Designing a minibinder against a DUF4258 domain-containing protein

The starting design is a 65-residue minibinder that rests its second and third helices against the target, a DUF4258 domain-containing protein from Oceanospirillales. Nothing here comes from measurement; every structure and every effect on binding is predicted.

Target sequence: MAIELPKFKAHEVRAEIKRIADSSTHFVEFLDHALDRMEQRGVTTRQVLRVLRDGDQEGNAEWCTDKERGWRCRLSRITAGEKITVIAKLVERKNSTCLVVTTWEG

Starting design: QVLDFAFLSAREFRAAYRLFQRRILRLAAGGGPKEEIQRVVDAMFDFVDEYMRRRRERKRREAAQ

Predicted structure:
Amino acid sequence: MAIELPKFKAHEVRAEIKRIADSSTHFVEFLDHALDRMEQRGVTTRQVLRVLRDGDQEGNAEWCTDKERGWRCRLSRITAGEKITVIAKLVERKNSTCLVVTTWEG
Amino acid sequence: QVLDFAFLSAREFRAAYRLFQRRILRLAAGGGPKEEIQRVVDAMFDFVDEYMRRRRERKRREAAQ
Repeated sequence: MAIELPKFKAHEVRAEIKRIADSSTHFVEFLDHALDRMEQRGVTTRQVLRVLRDGDQEGNAEWCTDKERGWRCRLSRITAGEKITVIAKLVERKNSTCLVVTTWEG
Repeated sequence: QVLDFAFLSAREFRAAYRLFQRRILRLAAGGGPKEEIQRVVDAMFDFVDEYMRRRRERKRREAAQ
């Protein structure tokens, strides 16, 4: 089997997502479903980026092997009385990349 | 500015977003200046957020008619 151990352990995922959102935002990609949700709910890229940088992790990061392998992570932050929740997936490509899988209010 | 396109469809928006992504990845892979990469990234995010804002406004106007 050519599959290697993940580069990051579960407890390291939050910090790597923050690093990408702080200093390498060109490696933040919004998937089509996330763009659909943002359009439906009025969530902006800036709100999502703030959750990636400053949000609280809910639950543990989960290693997912369907489609593109990576760490799925649920993050949330209350801004102006609204809770924004983001599902991010840290994938390893040429560079570590944060996929925004979906987002919602609540 | 990219942002004055009152009838930009969801399909046209996605195509434009993907073109931004491709340009950003080419700049990064080619070792482009960090300032240029960040400028294009910021322009992409501004484009997305303006599209979302205009879409909400259009829906509000339609609901009021």

On binder helix 2, R14 and R18 form salt bridges in the acidic patch made by target D32 and D36, while Y17 reaches target F30 and L35. Helix 3 runs from target T25 and H26, past T45 and R46, to M38 and E39, making both nonpolar and charged contacts. Each variant is built on the best design so far, called the parent, and changes always refer to the binder.

1. M52H changes a helix 3 methionine that lies against target L35, M38 and E39. For this variant, the interface is predicted to bind far better than that of the starting design. Histidine keeps those neighbours and adds a hydrogen bond to the backbone of target L35, while binder R14 shifts its packing from target L35 to D32. The ring probably helps by filling the same space while also satisfying a polar backbone group. This variant becomes the parent.

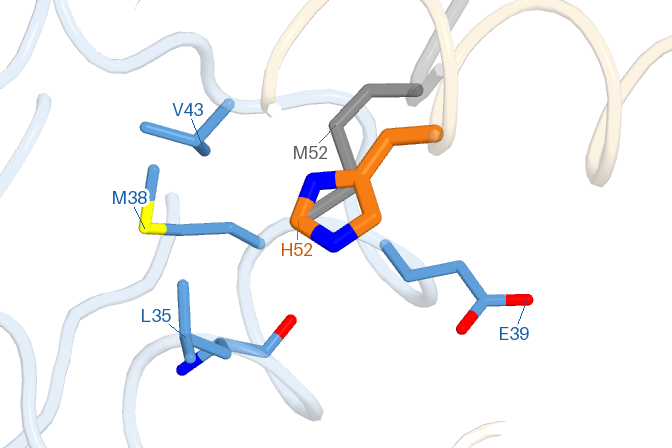
M52H beside target L35, M38 and E39, with the old side chain in gray, the new one in orange and target residues in blue. In every panel, a dashed line is a polar contact in that particular model; only those that persist from model to model count as bonds in the text.

2. Y17Q/H52M/R55E replaces the tyrosine bonded to the backbone of target F30, the new histidine, and a helix 3 arginine paired with target E39. The binder bearing these changes is predicted to stick far worse than the parent. Q17 only grazes target L35, and both backbone hydrogen bonds disappear, as do the salt bridges from binder positions 14, 18 and 55. Undoing M52H probably costs a good deal, though the other changes may contribute. The parent stays.

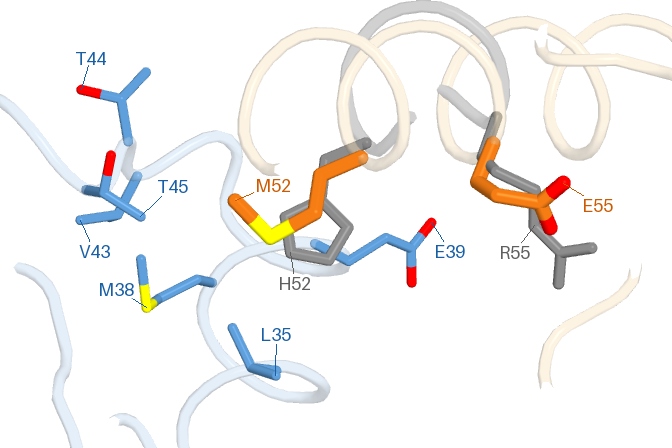
H52M and R55E beside target L35, M38 and E39.

3. R18H/D42N/F45L alters the salt-bridge partners of target D32 and R46, plus a helix 3 phenylalanine lying against target F30, T45, R46 and L49. As for binding, the prediction is about the same as for the parent, which is kept. H18 hydrogen-bonds to target D32, the backbone of N42 bonds to target R46, and L45 still meets target T45 and R46. Either the hydrogen bonds compensate or these salt bridges contribute little.

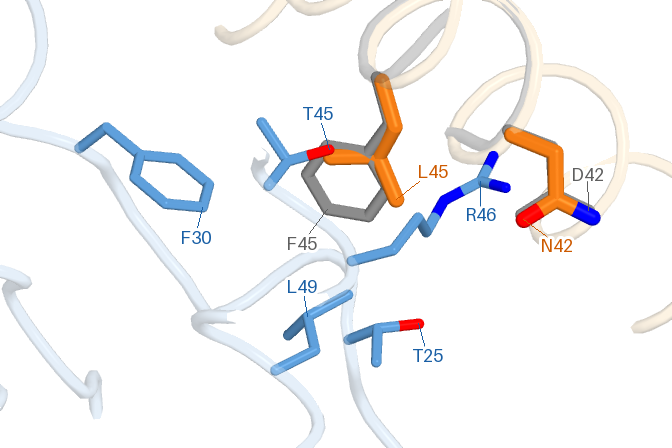
F45L and D42N near target F30, T45, R46 and L49.

4. F45T/D49S/R56Y changes that phenylalanine, an aspartate hydrogen-bonded to the side chain and backbone of target T45, and an arginine resting on target E39 and G42. The predicted grip of this variant loosens greatly, and it is dropped. The binder cannot be placed reliably, so there are no new contacts to interpret. Small polar residues at 45 and 49 may deprive helix 3 of its footing, but no single change can be blamed.

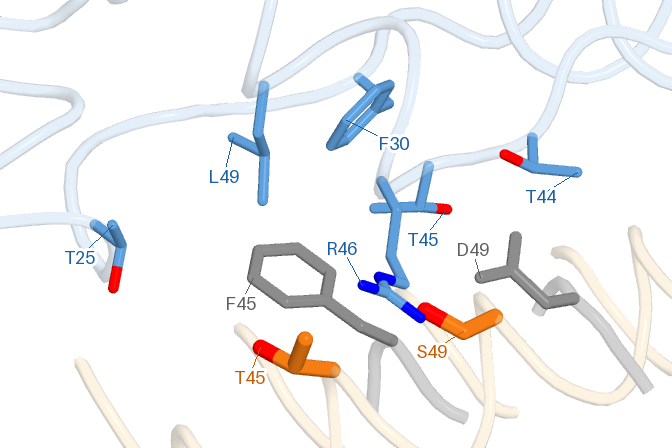
F45T and D49S with target F30, T44, T45 and R46.

5. V48I enlarges a helix 3 valine that touches target T45. For this variant, the modelled interface binds about as well as the parent's. Isoleucine also reaches target L35, and binder F45 picks up target T25. There seems to be room for another methyl group but little reward for it, and the valine stays.

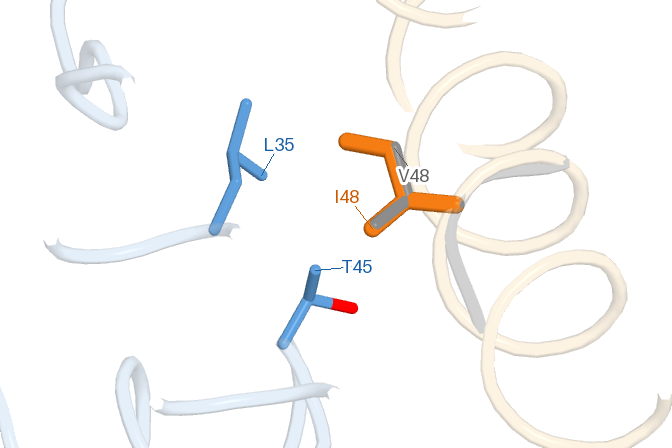
V48I beside target L35 and T45.

6. V41H/F45S/V48W alters the nonpolar stripe of helix 3: V41 against target T25 and H26, F45 in its patch around target F30 and L49, and V48 against target T45. The binder bearing these changes is expected to stick far worse than the parent and is set aside. No dependable binding arrangement emerges. Serine may leave the patch uncovered, and the bulkier histidine and tryptophan may crowd the interface. Variant 4 also has a small polar residue at 45, though neither isolates its effect.

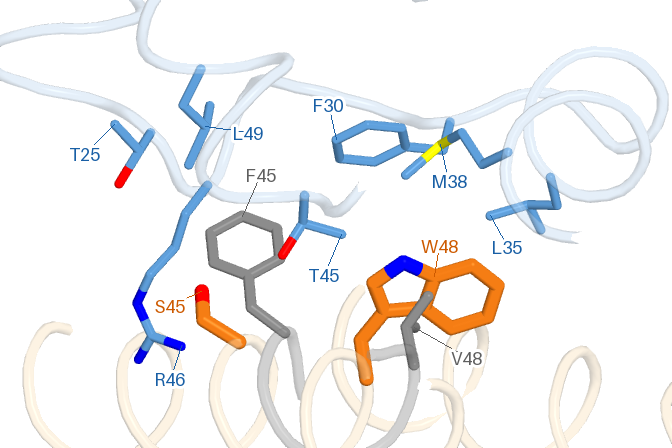
V48W and F45S with target F30, L35, T45 and L49.

7. F45L, now alone, replaces the ring that contacts target F30, T45, R46 and L49. With this change, the binder is predicted to hold the target much as the parent does. Leucine retains only target T45 and R46, suggesting that a fairly large nonpolar side chain is enough and that it need not be aromatic. The parent keeps F45.

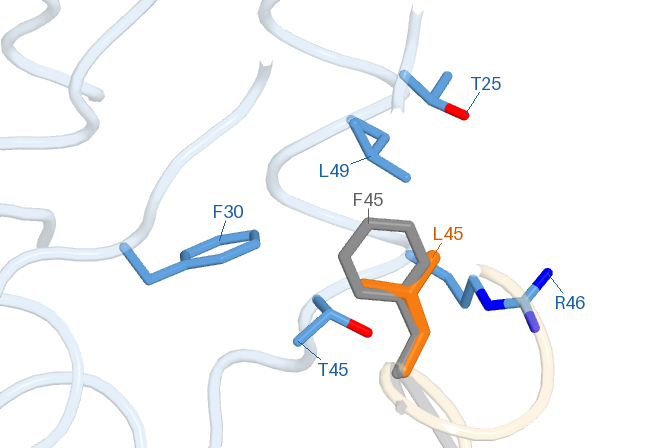
F45L among target F30, T45, R46 and L49.

8. R14D/F45I/R55V changes the same phenylalanine and the arginines that pair with target D36 and E39. The computed grip loosens, so the parent stands. D14 has no stable contact, I45 touches target R46 and L49, and V55 meets target E39 without a salt bridge. Binder F13, Y17 and Q21 also lose some packing. An aspartate facing an acidic patch could push helix 2 away, although the other changes may share the cost.

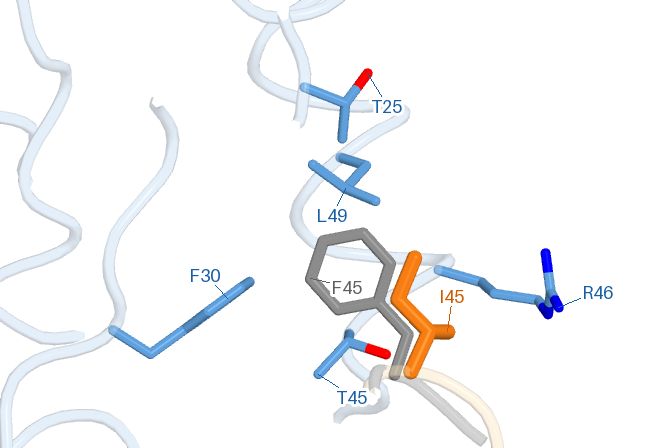
F45I among target F30, T45, R46 and L49.

9. A10R puts a long, positive side chain at a helix 2 position with no lasting target contact. For this variant, the interface is predicted to bind about the same, and the change is not kept. R10 does form a salt bridge with target E39. Exposed charge pairs often yield little, because both partners give up water and freedom of movement, and that may apply here.

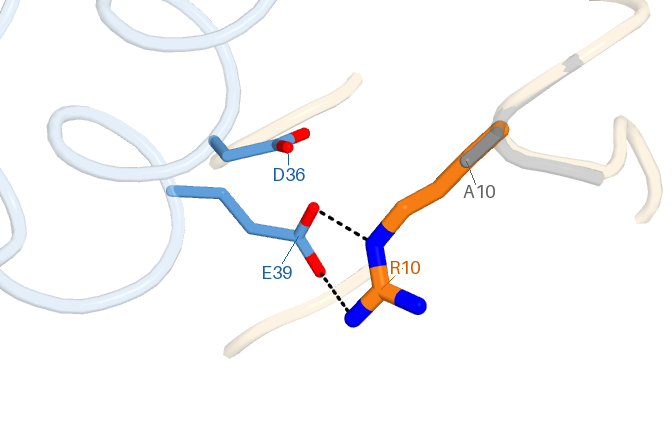
A10R near target D36 and E39.

10. L25K/D42A/R55E replaces a helix 2 leucine on target F27 and the salt-bridge partners of target R46 and E39. The binder bearing these changes is predicted to stick about as well as the parent, which remains. K25 pairs with target E29 but also approaches the like-charged target R93. A42 bonds through its backbone to target R46, E55 still touches target E39, and helix 2 trades several contacts, losing the packing of Y17 on target F30. Gains and losses may cancel, but the salt bridges from 42 and 55 look dispensable.

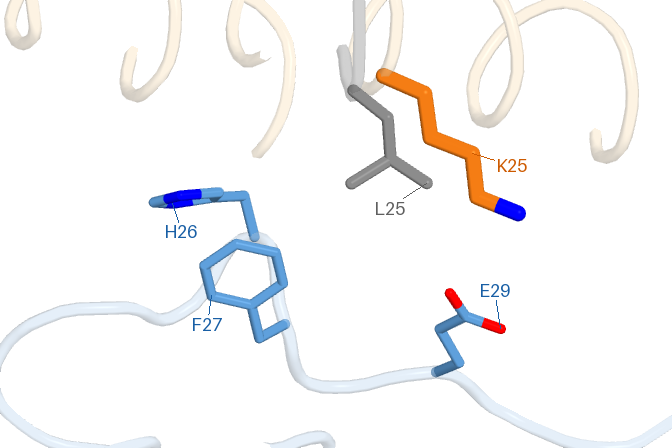
L25K beside target H26, F27 and E29.

11. Y17F removes only the hydroxyl from the tyrosine that hydrogen-bonds to the backbone of target F30 and lies against target F30 and L35. With this change, the binder is predicted to hold the target more loosely, so Y17 stays. Phenylalanine keeps only target L35, and binder Q21 loses touch with target E29. Variant 10 sheds the same packing contacts without a net penalty, which points to the hydrogen bond as the important loss.

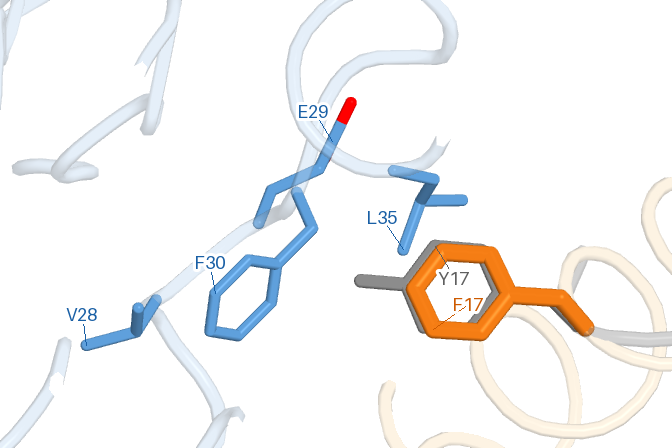
Y17F beside target E29, F30 and L35.

12. R14L/D42P/R56Q changes the arginine at target D32 and D36, the aspartate paired with target R46, and the arginine on target E39 and G42. The modelled grip loosens, and the variant is discarded. L14 lies against target D32 and L35, P42 hardly reaches target R46, and Q56 bonds to the backbone of target E39. Proline lacks the backbone NH that a helix uses, so distortion of helix 3 is a plausible, though unisolated, cause.

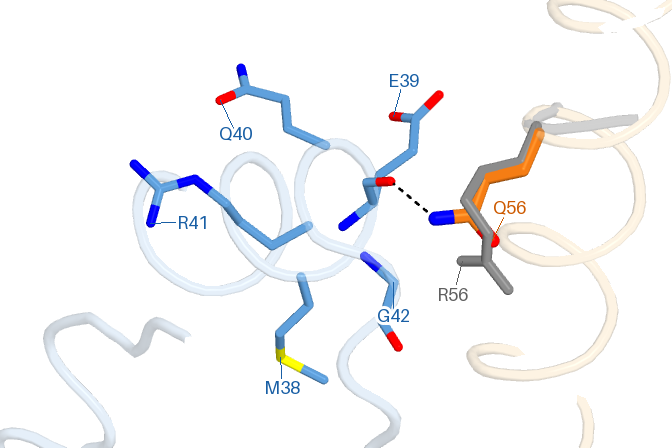
R56Q near target E39, Q40 and G42.

13. R14L/Q21R/R55K replaces the arginines paired with target D36 and E39, along with a helix 2 glutamine resting on target E29. For this variant, the interface is predicted to bind better. R21 forms a salt bridge with target E29 and hydrogen-bonds to the backbone of target H26 and V28. L14 and K55 touch target D32 and E39, respectively, without salt bridges, and binder F45 gains target T25. Arginine's reach and multiple hydrogen-bond donors make position 21 an attractive explanation, but Q21R is not tested alone. All three changes pass into the new parent.

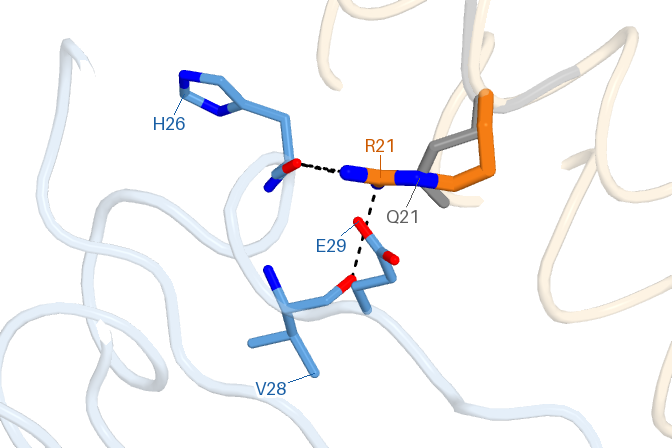
Q21R beside target H26, V28 and E29.

14. G30A/I37V/F45L changes a helix 2 glycine with no regular target contact, a helix 3 isoleucine on target H26, and the phenylalanine now spanning target T25, F30, T45, R46 and L49. The binder bearing them is expected to stick about as well as the parent, which is retained. A30 stays off the target, V37 still reaches target H26, and L45 keeps target T45 and R46. Modest trimming seems tolerable when these side chains remain nonpolar.

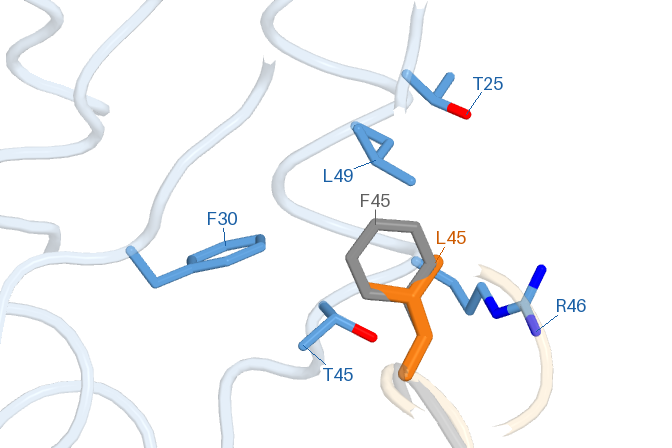
F45L with target T25, F30, T45, R46 and L49.

15. I37V/D42N/F45L trims the same two helix 3 residues and neutralizes the aspartate paired with target R46. As for binding, the prediction again roughly matches the parent, and nothing is carried forward. V37 and L45 sit as in variant 14, N42 only brushes target R46, and binder R56 loses a hydrogen bond to the backbone of target E39. This supports the idea that the charge at 42 matters little.

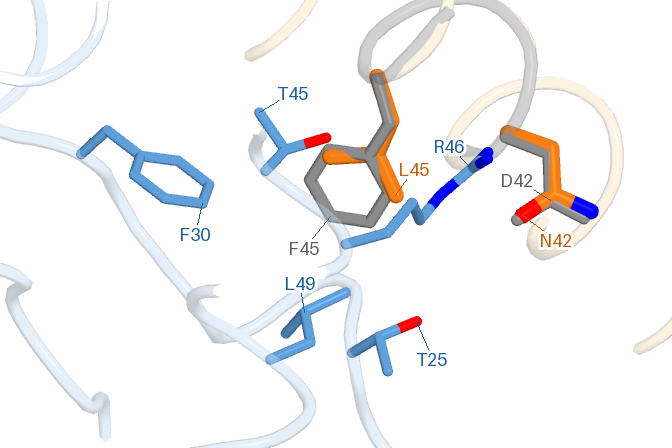
F45L and D42N with target T25, T45 and R46.

16. H52Y puts a larger ring in place of the histidine that bonds to the backbone of target L35 and nestles against target L35, M38 and E39. The predicted grip loosens greatly, and H52 stays. Tyrosine still makes the hydrogen bond but no longer packs against target L35. Along helix 3, D42 loses its salt bridge and F45 loses target T25 and R46, while D49 gains a salt bridge to target R46. The longer side chain probably shifts the helix, so the same hydrogen bond comes with a poorer fit.

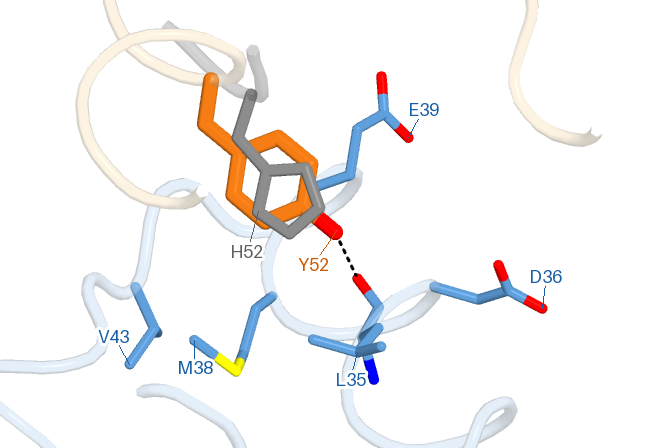
H52Y beside target L35, M38 and E39.

The best design overall is variant 13, which carries R14L/Q21R/M52H/R55K relative to the start. It is predicted to bind far better than the starting design, and its interface is modelled with confidence.

Final design: QVLDFAFLSAREFLAAYRLFRRRILRLAAGGGPKEEIQRVVDAMFDFVDEYHRRKRERKRREAAQ

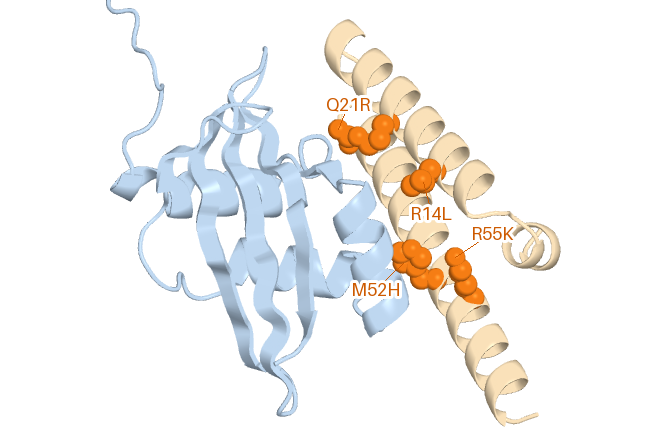
The whole final complex, with the target in pale blue, the binder in pale orange and the side chains that differ from the start as orange spheres.

The predictions favor a binder that hydrogen-bonds to this target's backbone with side chains of the right size. The clearest cases are histidine at binder position 52, facing target L35, and tyrosine at 17, facing target F30. Arginine at 21, reaching target H26, V28 and E29, is favored in combination with binder L14 and K55. On helix 3, position 45 accepts phenylalanine or leucine, and 37 and 48 accept valine or isoleucine. Binder V41 and D49 are prudent to keep, although neither is tested alone.

The predictions disfavor methionine or tyrosine at 52 and loss of the hydroxyl at 17. With less certainty, because the changes come in groups, they also argue against a small polar residue at 45, bulky rings at 41 and 48, proline at 42 and an acid at 14. Salt bridges from binder positions 10, 18, 42 and 55 appear to add little predicted affinity, so close fit and backbone hydrogen bonds deserve attention first.